User: The target is a type II toxin-antitoxin system HicA family toxin from Rhodocyclales.
Target sequence: MSNKAKQVARLRSLPADFTWDEATRLLKLCGFEQLKSKGGSGRKFRHGSGVKFFAHEPHPEPILKKYALEDLIEALQNAGEIE
Starting binder: MKEKKYEEARELLESLIEELEEGYPSGDPDYKKLIRDLQEWYWDVDDKGEFTVEEAEEWMKELSKEFGLDELLERFPDVRKLWEEFKEFIEENR

The predicted pose of the binder on its target:
């Protein structure tokens, strides 16, 4: 099973310990590029297909909440990178 | 609009989006659409590094025309309160 496939399976389980680092690495593996941000906690990602993904970088704990994981799954699906 | 007002506008928009995300009722497409539209606005503001009253009025007008926005604001009073605070901010900076 590829590294991408392992991370997607982990994400789909909606784990309570999915980190920001895991999310950004998975986004990159799936063809998303992180765009420059001018401030705040908002982070912007764009896929080559034109699909956009926005998320707040979590703090102080680097753990994403369930709604952010669901949004991430949806973005990857919309980009055609996962089922 | 001045640099100070840009930072205030960005922070208000970011706070509004966070409140909506935390309160998001799973499976409500109108609530989800509002979150996505506001994220798009935040995205545009962040890319430009500036916030103008003219652009803000245009975004508010278009969001207010969305078929689901009025109904959503009636259903979720906390969201309505934040929306009205943002409208007041825009008026004060006209």
């Amino acid at each position: 099973m590829s590294n991408k496939a392992k991370q997607v399976a982990r994400l789909r389980s909606l784990p309570a310990d999915f980190t920001w680092d895991e999310a950004t690495r998975l986004l990159k593996l799936c063809g998303f590029e992180q765009l420059k941000s001018k401030g705040g906690s908002g982070r912007k990602f764009r896929h080559g297909s034109g699909v956009k993904f926005f998320a707040h970088e979590p703090h102080p704990e680097p753990i994403l909440k369930k709604y952010a994981l669901e949004d991430l799954i949806e973005a990857l699906q919309n980009a055609g990178e996962i089922e | 609009m001045k640099e100070k007002k840009y930072e205030e506008a960005r922070e208000l928009l970011e706070s509004l989006i966070e409140e909506l995300e935390e309160g998001y009722p799973s499976g409500d497409p109108d609530y989800k659409k509002l979150i996505r539209d506001l994220q798009e606005w935040y995205w545009d503001v962040d890319d430009k590094g500036e916030f103008t009253v003219e652009e803000a009025e245009e975004w508010m007008k278009e969001l207010s025309k969305e078929f689901g926005l009025d109904e959503l604001l009636e259903r979720f009073p906390d969201v309505r309160k934040l929306w009205e605070e943002f409208k007041e901010f825009i008026e004060e900076n006209r």

Reply: All the structures and outcomes here are computed predictions rather than measurements.

User: What does changing the binder's Asp47 to Glu do?

Reply: It is predicted to be neutral. Either acid at this helix 2 position forms a salt bridge with the target's Lys44, so the extra length seems tolerated. The starting design remains the baseline.

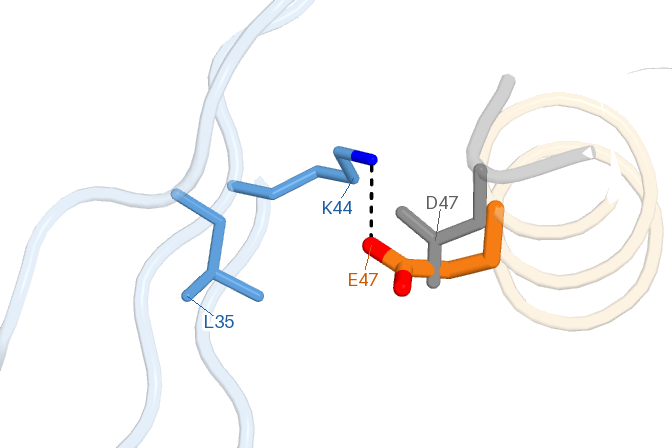
Asp47 to Glu, with the old side chain in gray, the new one in orange and the target's Leu35 and Lys44 in blue. Only one of the repeated predictions is pictured each time, with dashes for its possible hydrogen bonds; the text goes by what most predictions agree on, which may be fewer bonds.

User: What about Lys32 to His together with Asp47 to Tyr?

Reply: That variant ranks far worse. The original helix 2 residues form salt bridges, Lys32 with the target's Glu74 and Asp47 with its Lys44. Removing both charges may explain the drop, but the variant cannot be placed reliably, and neither mutation can be blamed alone.

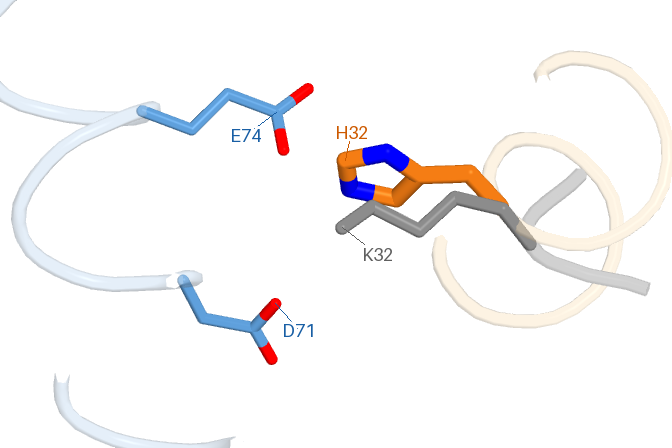
Lys32 to His, overlaid on the earlier design's pose, with the target's Asp71 and Glu74.

User: And Glu14 to Tyr?

Reply: Predicted binding is reduced. Glu14, in helix 1, lies against the target's Gly40 and His56 and hydrogen bonds to the backbone of its Ser41. The tyrosine variant's pose is uncertain, but a bulky ring may not fit so near the target's loop.

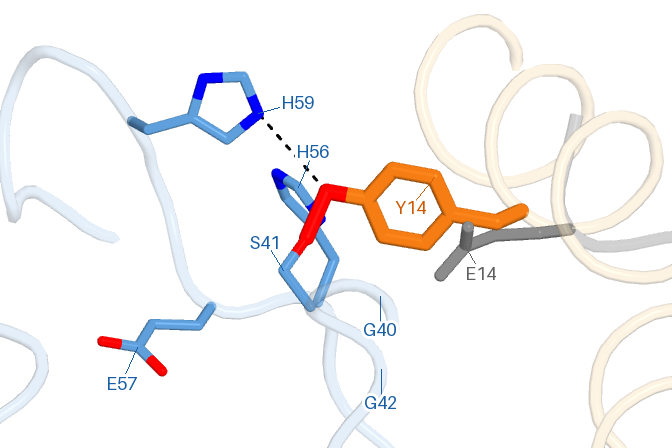
Glu14 to Tyr, with the target's Gly40, Ser41 and His56.

User: How does Trp43 to Tyr fare?

Reply: It is inferior by the score. Trp43, in helix 2, rests against the target's Leu35, Lys44 and Lys52. A smaller ring probably covers the leucine and the lysines' hydrocarbon stems less well, though there is no dependable pose to confirm that.

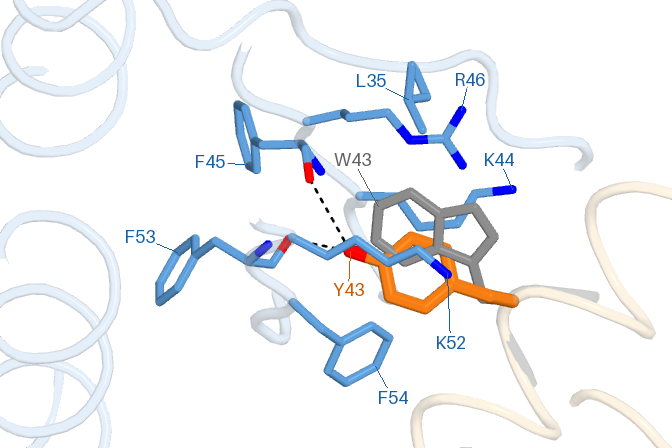
Trp43 to Tyr, with the target's Leu35, Lys44 and Lys52.

User: Suppose we combine Gln39 to Ser and Asp46 to Gly?

Reply: The pair is predicted to be strongly deleterious. Gln39 contacts the target's Phe54, while Asp46 pairs with the target's Lys44 and hydrogen bonds to its Lys38 backbone. Shorter residues probably give up these contacts, and glycine may loosen helix 2, where both sit. The pose is unresolved, as is each mutation's share.

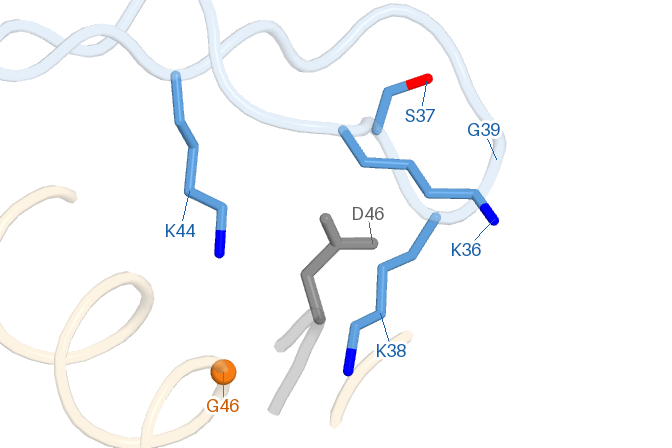
Asp46 to Gly, with the target's Lys38 and Lys44.

User: What happens with Arg10 to Lys?

Reply: Predicted binding is improved, and this becomes the baseline. In helix 1, arginine simply leans on the target's Gly39, whereas lysine hydrogen bonds to the backbone of both Lys38 and Gly39 in that loop. Its compact amine seems to suit exposed carbonyls, apparently outweighing a lost hydrogen bond between the binder's Glu21 and the target's His56.

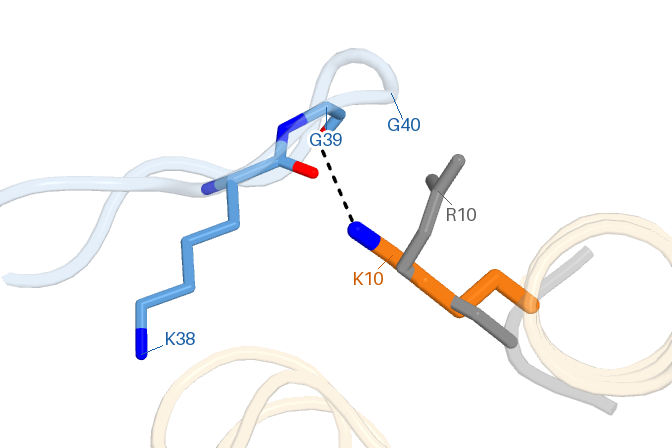
Arg10 to Lys, with the target's Lys38, Gly39 and Gly40.

User: From there, Lys48 to Asp?

Reply: It ranks worse. Either residue at this helix 2 position only grazes the target's Lys38, so the acid gains no salt bridge. The cost may be indirect: the binder's Lys10 loses its bond to the target's Gly39, and the binder's Ile35 leaves the target's Tyr67.

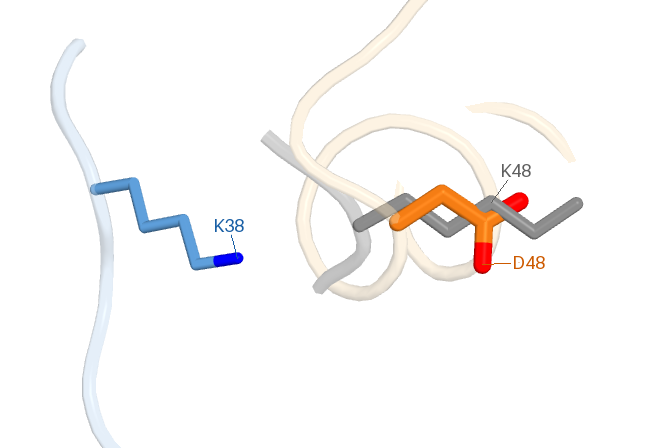
Lys48 to Asp, with the target's Lys38.

User: What does Asp47 to Glu do on this baseline?

Reply: Predicted binding is essentially unchanged, so Asp47 stays. Glutamate keeps the salt bridge with the target's Lys44. A backbone hydrogen bond to the target's Lys38 disappears, while the binder's Glu14 gains contact with the target's Ser41.

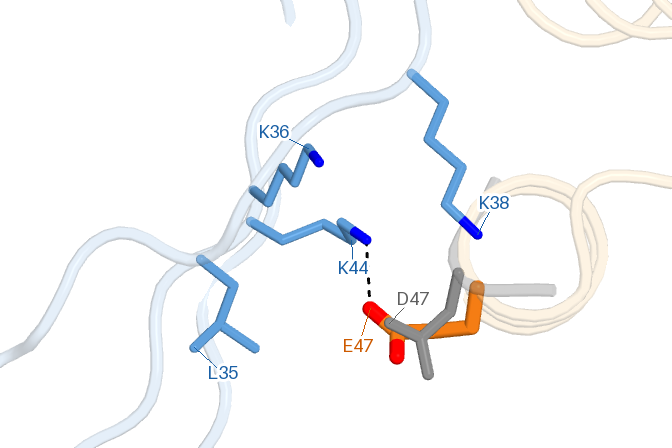
Asp47 to Glu, with the target's Lys38 and Lys44.

User: How about Ser26 to Arg with Gln39 to Met?

Reply: This variant is predicted to bind much more weakly. Ser26, in the loop after helix 1, just brushes the target's Glu70, and Gln39 lies against the target's Phe54. Arginine and methionine look like reasonable partners for those, but no trustworthy pose emerges, and the contacts leave the drop unexplained.

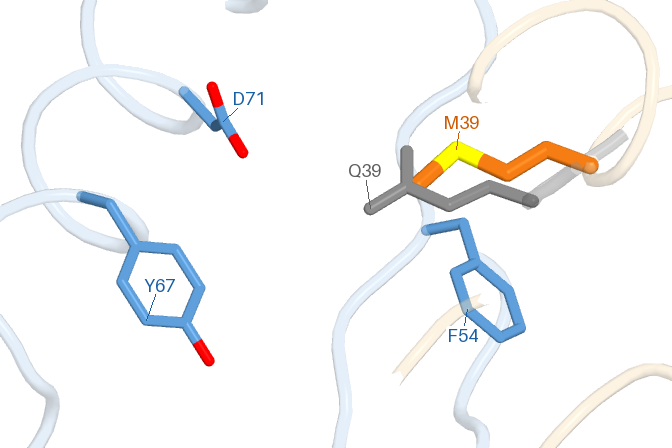
Gln39 to Met, with the target's Phe54, Tyr67 and Asp71.

User: And Asp47 to Asn?

Reply: It is predicted to be deleterious. Asparagine is similar in size but uncharged, and the salt bridge with the target's Lys44 fades to a glancing contact. The binder's Trp43 also loses the target's Phe54, and contacts with the target's Lys38 and Gly39 thin out. Since glutamate is tolerated, charge seems to matter more than length.

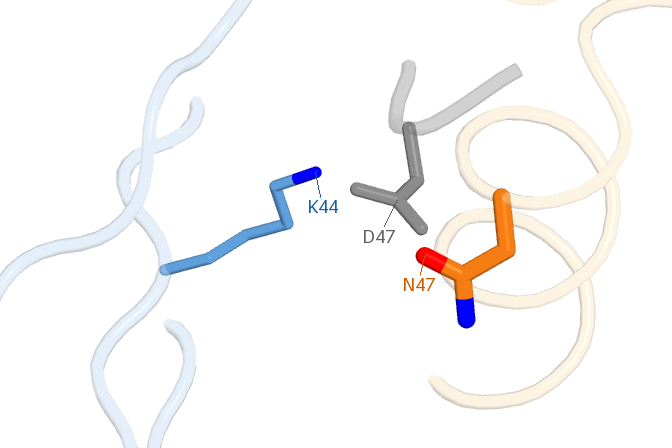
Asp47 to Asn, with the target's Lys44.

User: What comes of Lys2 to Asn plus Glu14 to Ser?

Reply: The variant ranks far better, and both mutations enter the baseline. Position 2, at the binder's N-terminal end, has no consistent target contact with either residue. Ser14 still lies against the target's His56 and now hydrogen bonds to it, replacing glutamate's bond to the target's Ser41 backbone. A small polar residue plausibly fits better here, though neither mutation is tested alone.

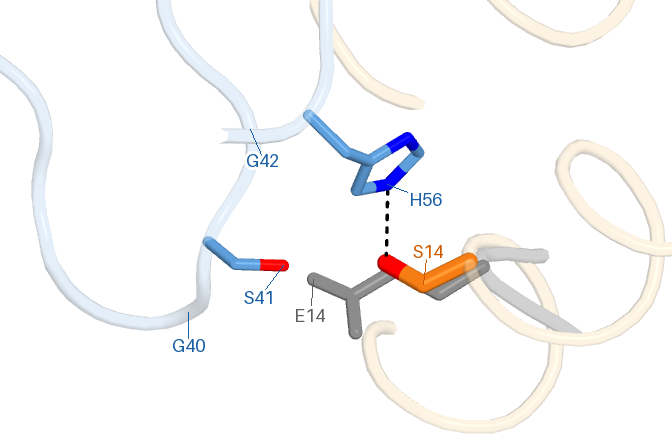
Glu14 to Ser, with the target's Gly40, Ser41 and His56.

User: Next, Ser26 to Lys?

Reply: Predicted binding is reduced. In this baseline the loop serine hydrogen bonds to the target's Glu70, and lysine makes a salt bridge instead. An exposed, flexible ion pair may be worth little, and the binder's Tyr6 loses its hydrogen bond to the target's Lys38 backbone.

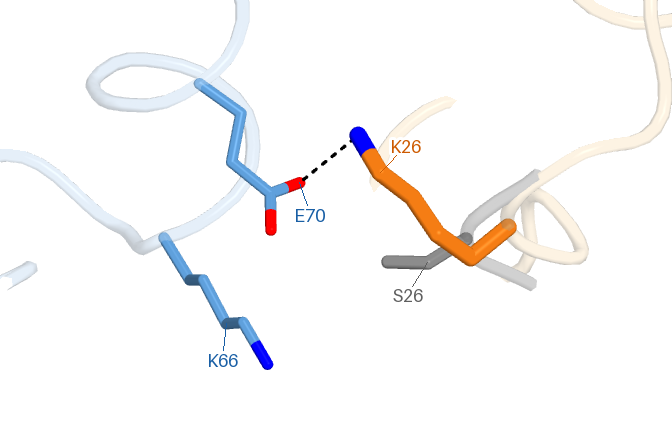
Ser26 to Lys, with the target's Lys66 and Glu70.

User: What about Tyr24 to Val?

Reply: It ranks worse. Tyr24 reaches from the same loop to the target's Tyr67, a contact valine seems too short to keep. The binder's Glu21 also ends up near the target's Asp71, where like charges may repel, and the binder's Tyr6 again loses its bond.

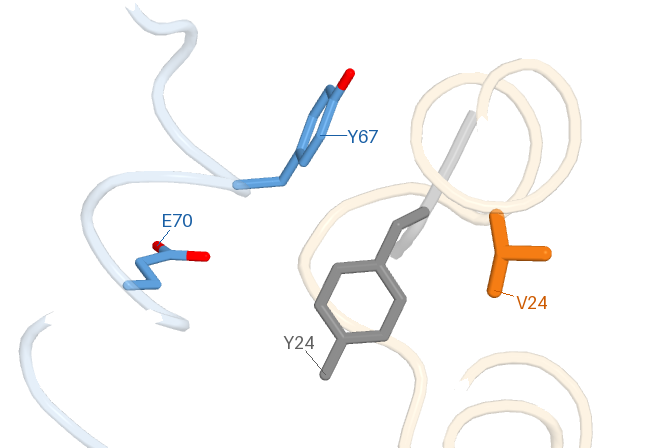
Tyr24 to Val, with the target's Tyr67 and Glu70.

User: And Glu21 to Leu?

Reply: That is far inferior by the score. Leucine, in helix 1, touches the target's Tyr67 just as glutamate does. However, the binder's Tyr24 and Ile35 lose that ring as its Glu22 gains it, and its Tyr6 bond goes too. This suggests that leucine disturbs the packing around the ring.

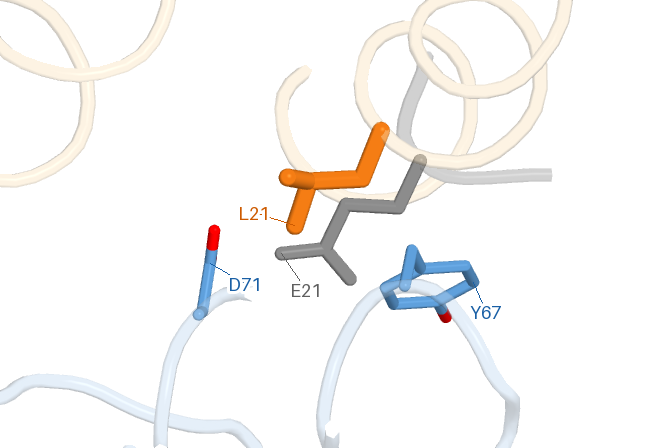
Glu21 to Leu, with the target's Tyr67 and Asp71.

User: How do Ile17 to Asn and Arg36 to Phe do together?

Reply: They are predicted to weaken binding. Asn17, in helix 1, still meets the target's His56, but Phe36, in helix 2, gives up arginine's salt bridges with the target's Asp71 and Glu74 and finds no lasting partner. That is a plausible cause, though not isolated. Contacts also shift around the target's His56 and are lost at its Lys38.

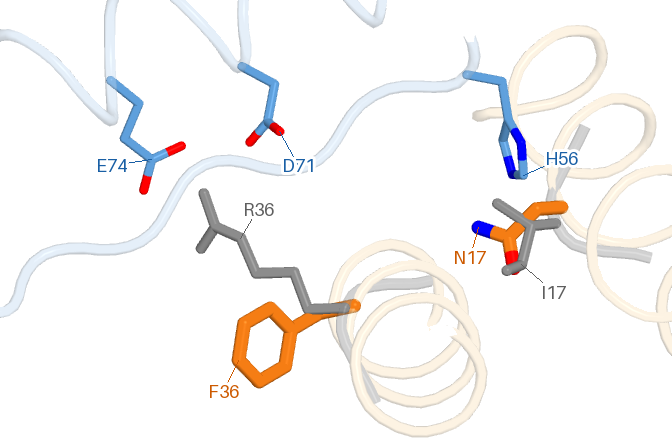
Arg36 to Phe and Ile17 to Asn, with the target's His56, Asp71 and Glu74.

User: What does Lys32 to Arg do?

Reply: It ranks worse. Arginine keeps lysine's salt bridge with the target's Glu74 and also reaches its Asp71 and Tyr67, so the local contacts don't explain the result. The binder's Tyr6 does lose its distant bond to the target's Lys38.

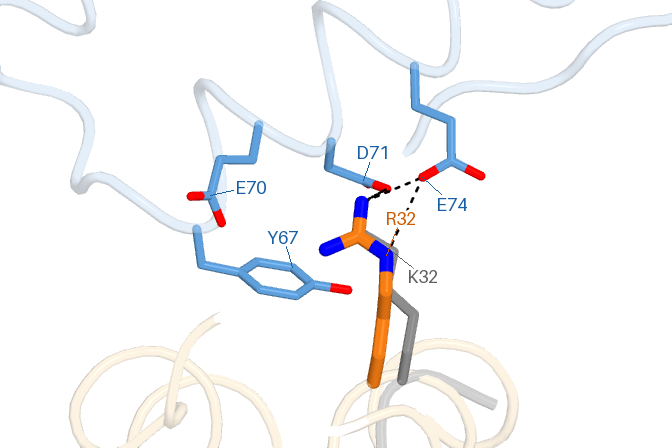
Lys32 to Arg, with the target's Tyr67, Asp71 and Glu74.

User: And Leu72 to Ile?

Reply: It is predicted to be beneficial and joins the baseline. Neither residue, in helix 4, makes lasting contact with the target. The binder's Lys32 newly rests against the target's Tyr67, so a subtle shift within the binder is possible, but the cause is unclear.

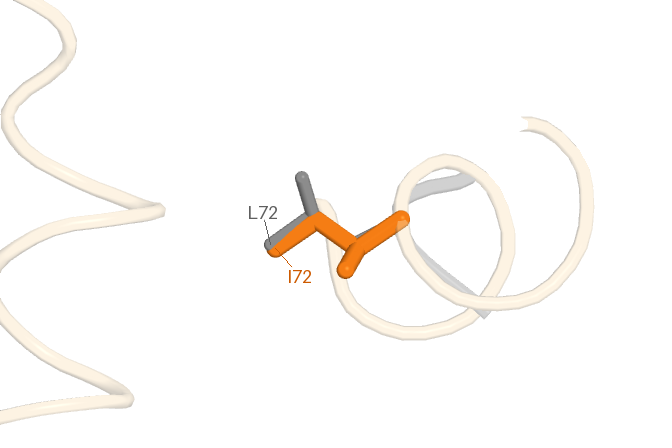
Leu72 to Ile, with no target residue close enough to be drawn.

User: What happens with Gln39 to Lys?

Reply: The variant is predicted to bind more weakly. Lysine keeps the contact with the target's Phe54, hydrogen bonds to its backbone and pairs with the target's Asp71. Meanwhile, the binder's Lys32 loses both Asp71 and Tyr67 on the target, and the binder's Tyr42 loses a hydrogen bond to the target's Ser41 backbone. The new charge may simply displace existing interactions.

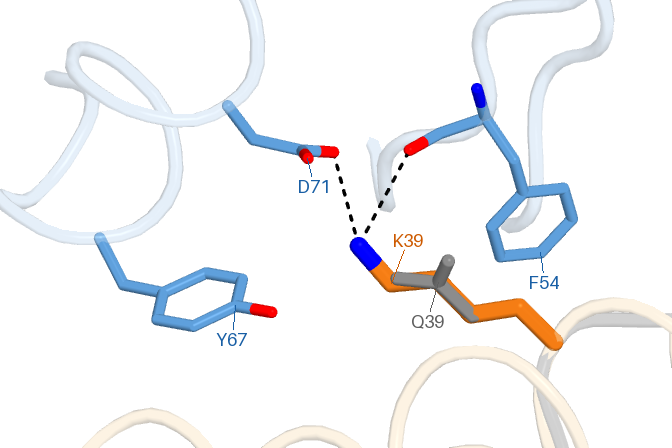
Gln39 to Lys, with the target's Phe54, Tyr67 and Asp71.

User: And Asp47 to Glu in this setting?

Reply: It ranks about the same. Both acids make the salt bridge with the target's Lys44 and the backbone hydrogen bond to its Lys38, so the baseline keeps Asp47.

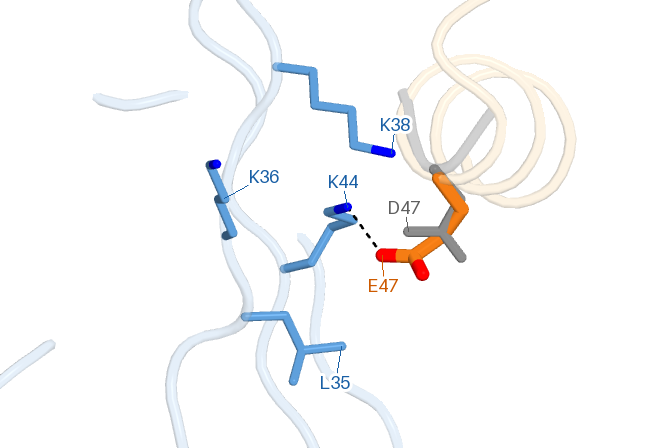
Asp47 to Glu, with the target's Lys38 and Lys44.

User: Which design is best overall?

Reply: The one carrying Lys2 to Asn, Arg10 to Lys, Glu14 to Ser and Leu72 to Ile. It ranks far better than the start, and its interface is predicted with confidence.
Final binder: MNEKKYEEAKELLSSLIEELEEGYPSGDPDYKKLIRDLQEWYWDVDDKGEFTVEEAEEWMKELSKEFGLDEILERFPDVRKLWEEFKEFIEENR

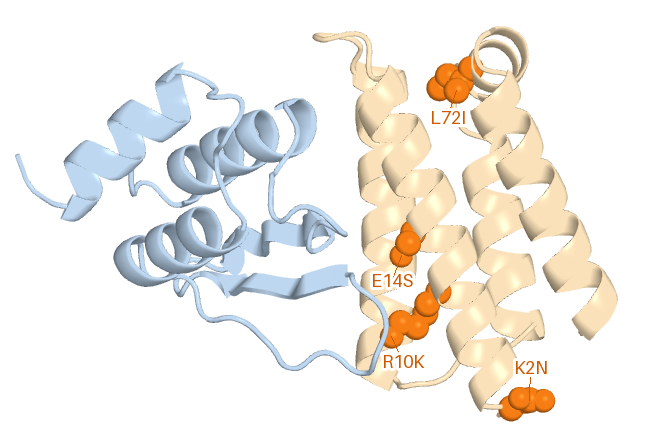
The final complex, with the target in pale blue, the binder in pale orange and the side chains that differ from the start as orange spheres.

User: So what does this target want from a binder?

Reply: The predictions favor hydrogen bond partners for the backbone of the target's Lys38 to Gly42 stretch, supplied by the binder's Tyr6, Lys10, Tyr42 and Asp46. Beside the target's His56, they appear to favor a small polar residue at binder position 14, supported by Ile17 and Glu18.

They also favor broad packing. The binder's Trp43 covers the target's Leu35, Lys44, Lys52 and Phe54, with Gln39 and Tyr42 sharing that last ring. The binder's Glu21, Tyr24, Lys32 and Ile35 gather around the target's Tyr67.

Charges are matched around this packing. Binder acids at 46 and 47 face the target's Lys44, with Asp or Glu serving at 47, and acids at 40 and 22 meet its Lys52 and Lys65. The binder's Lys32 and Arg36 pair with the target's Asp71 and Glu74.

The predictions argue against a bulky ring at binder position 14, smaller side chains at 24 or 43, leucine at 21 and loss of the charge at 47. They also disfavor lysine at 26 or 39 and arginine at 32, where each new salt bridge comes with contacts lost elsewhere.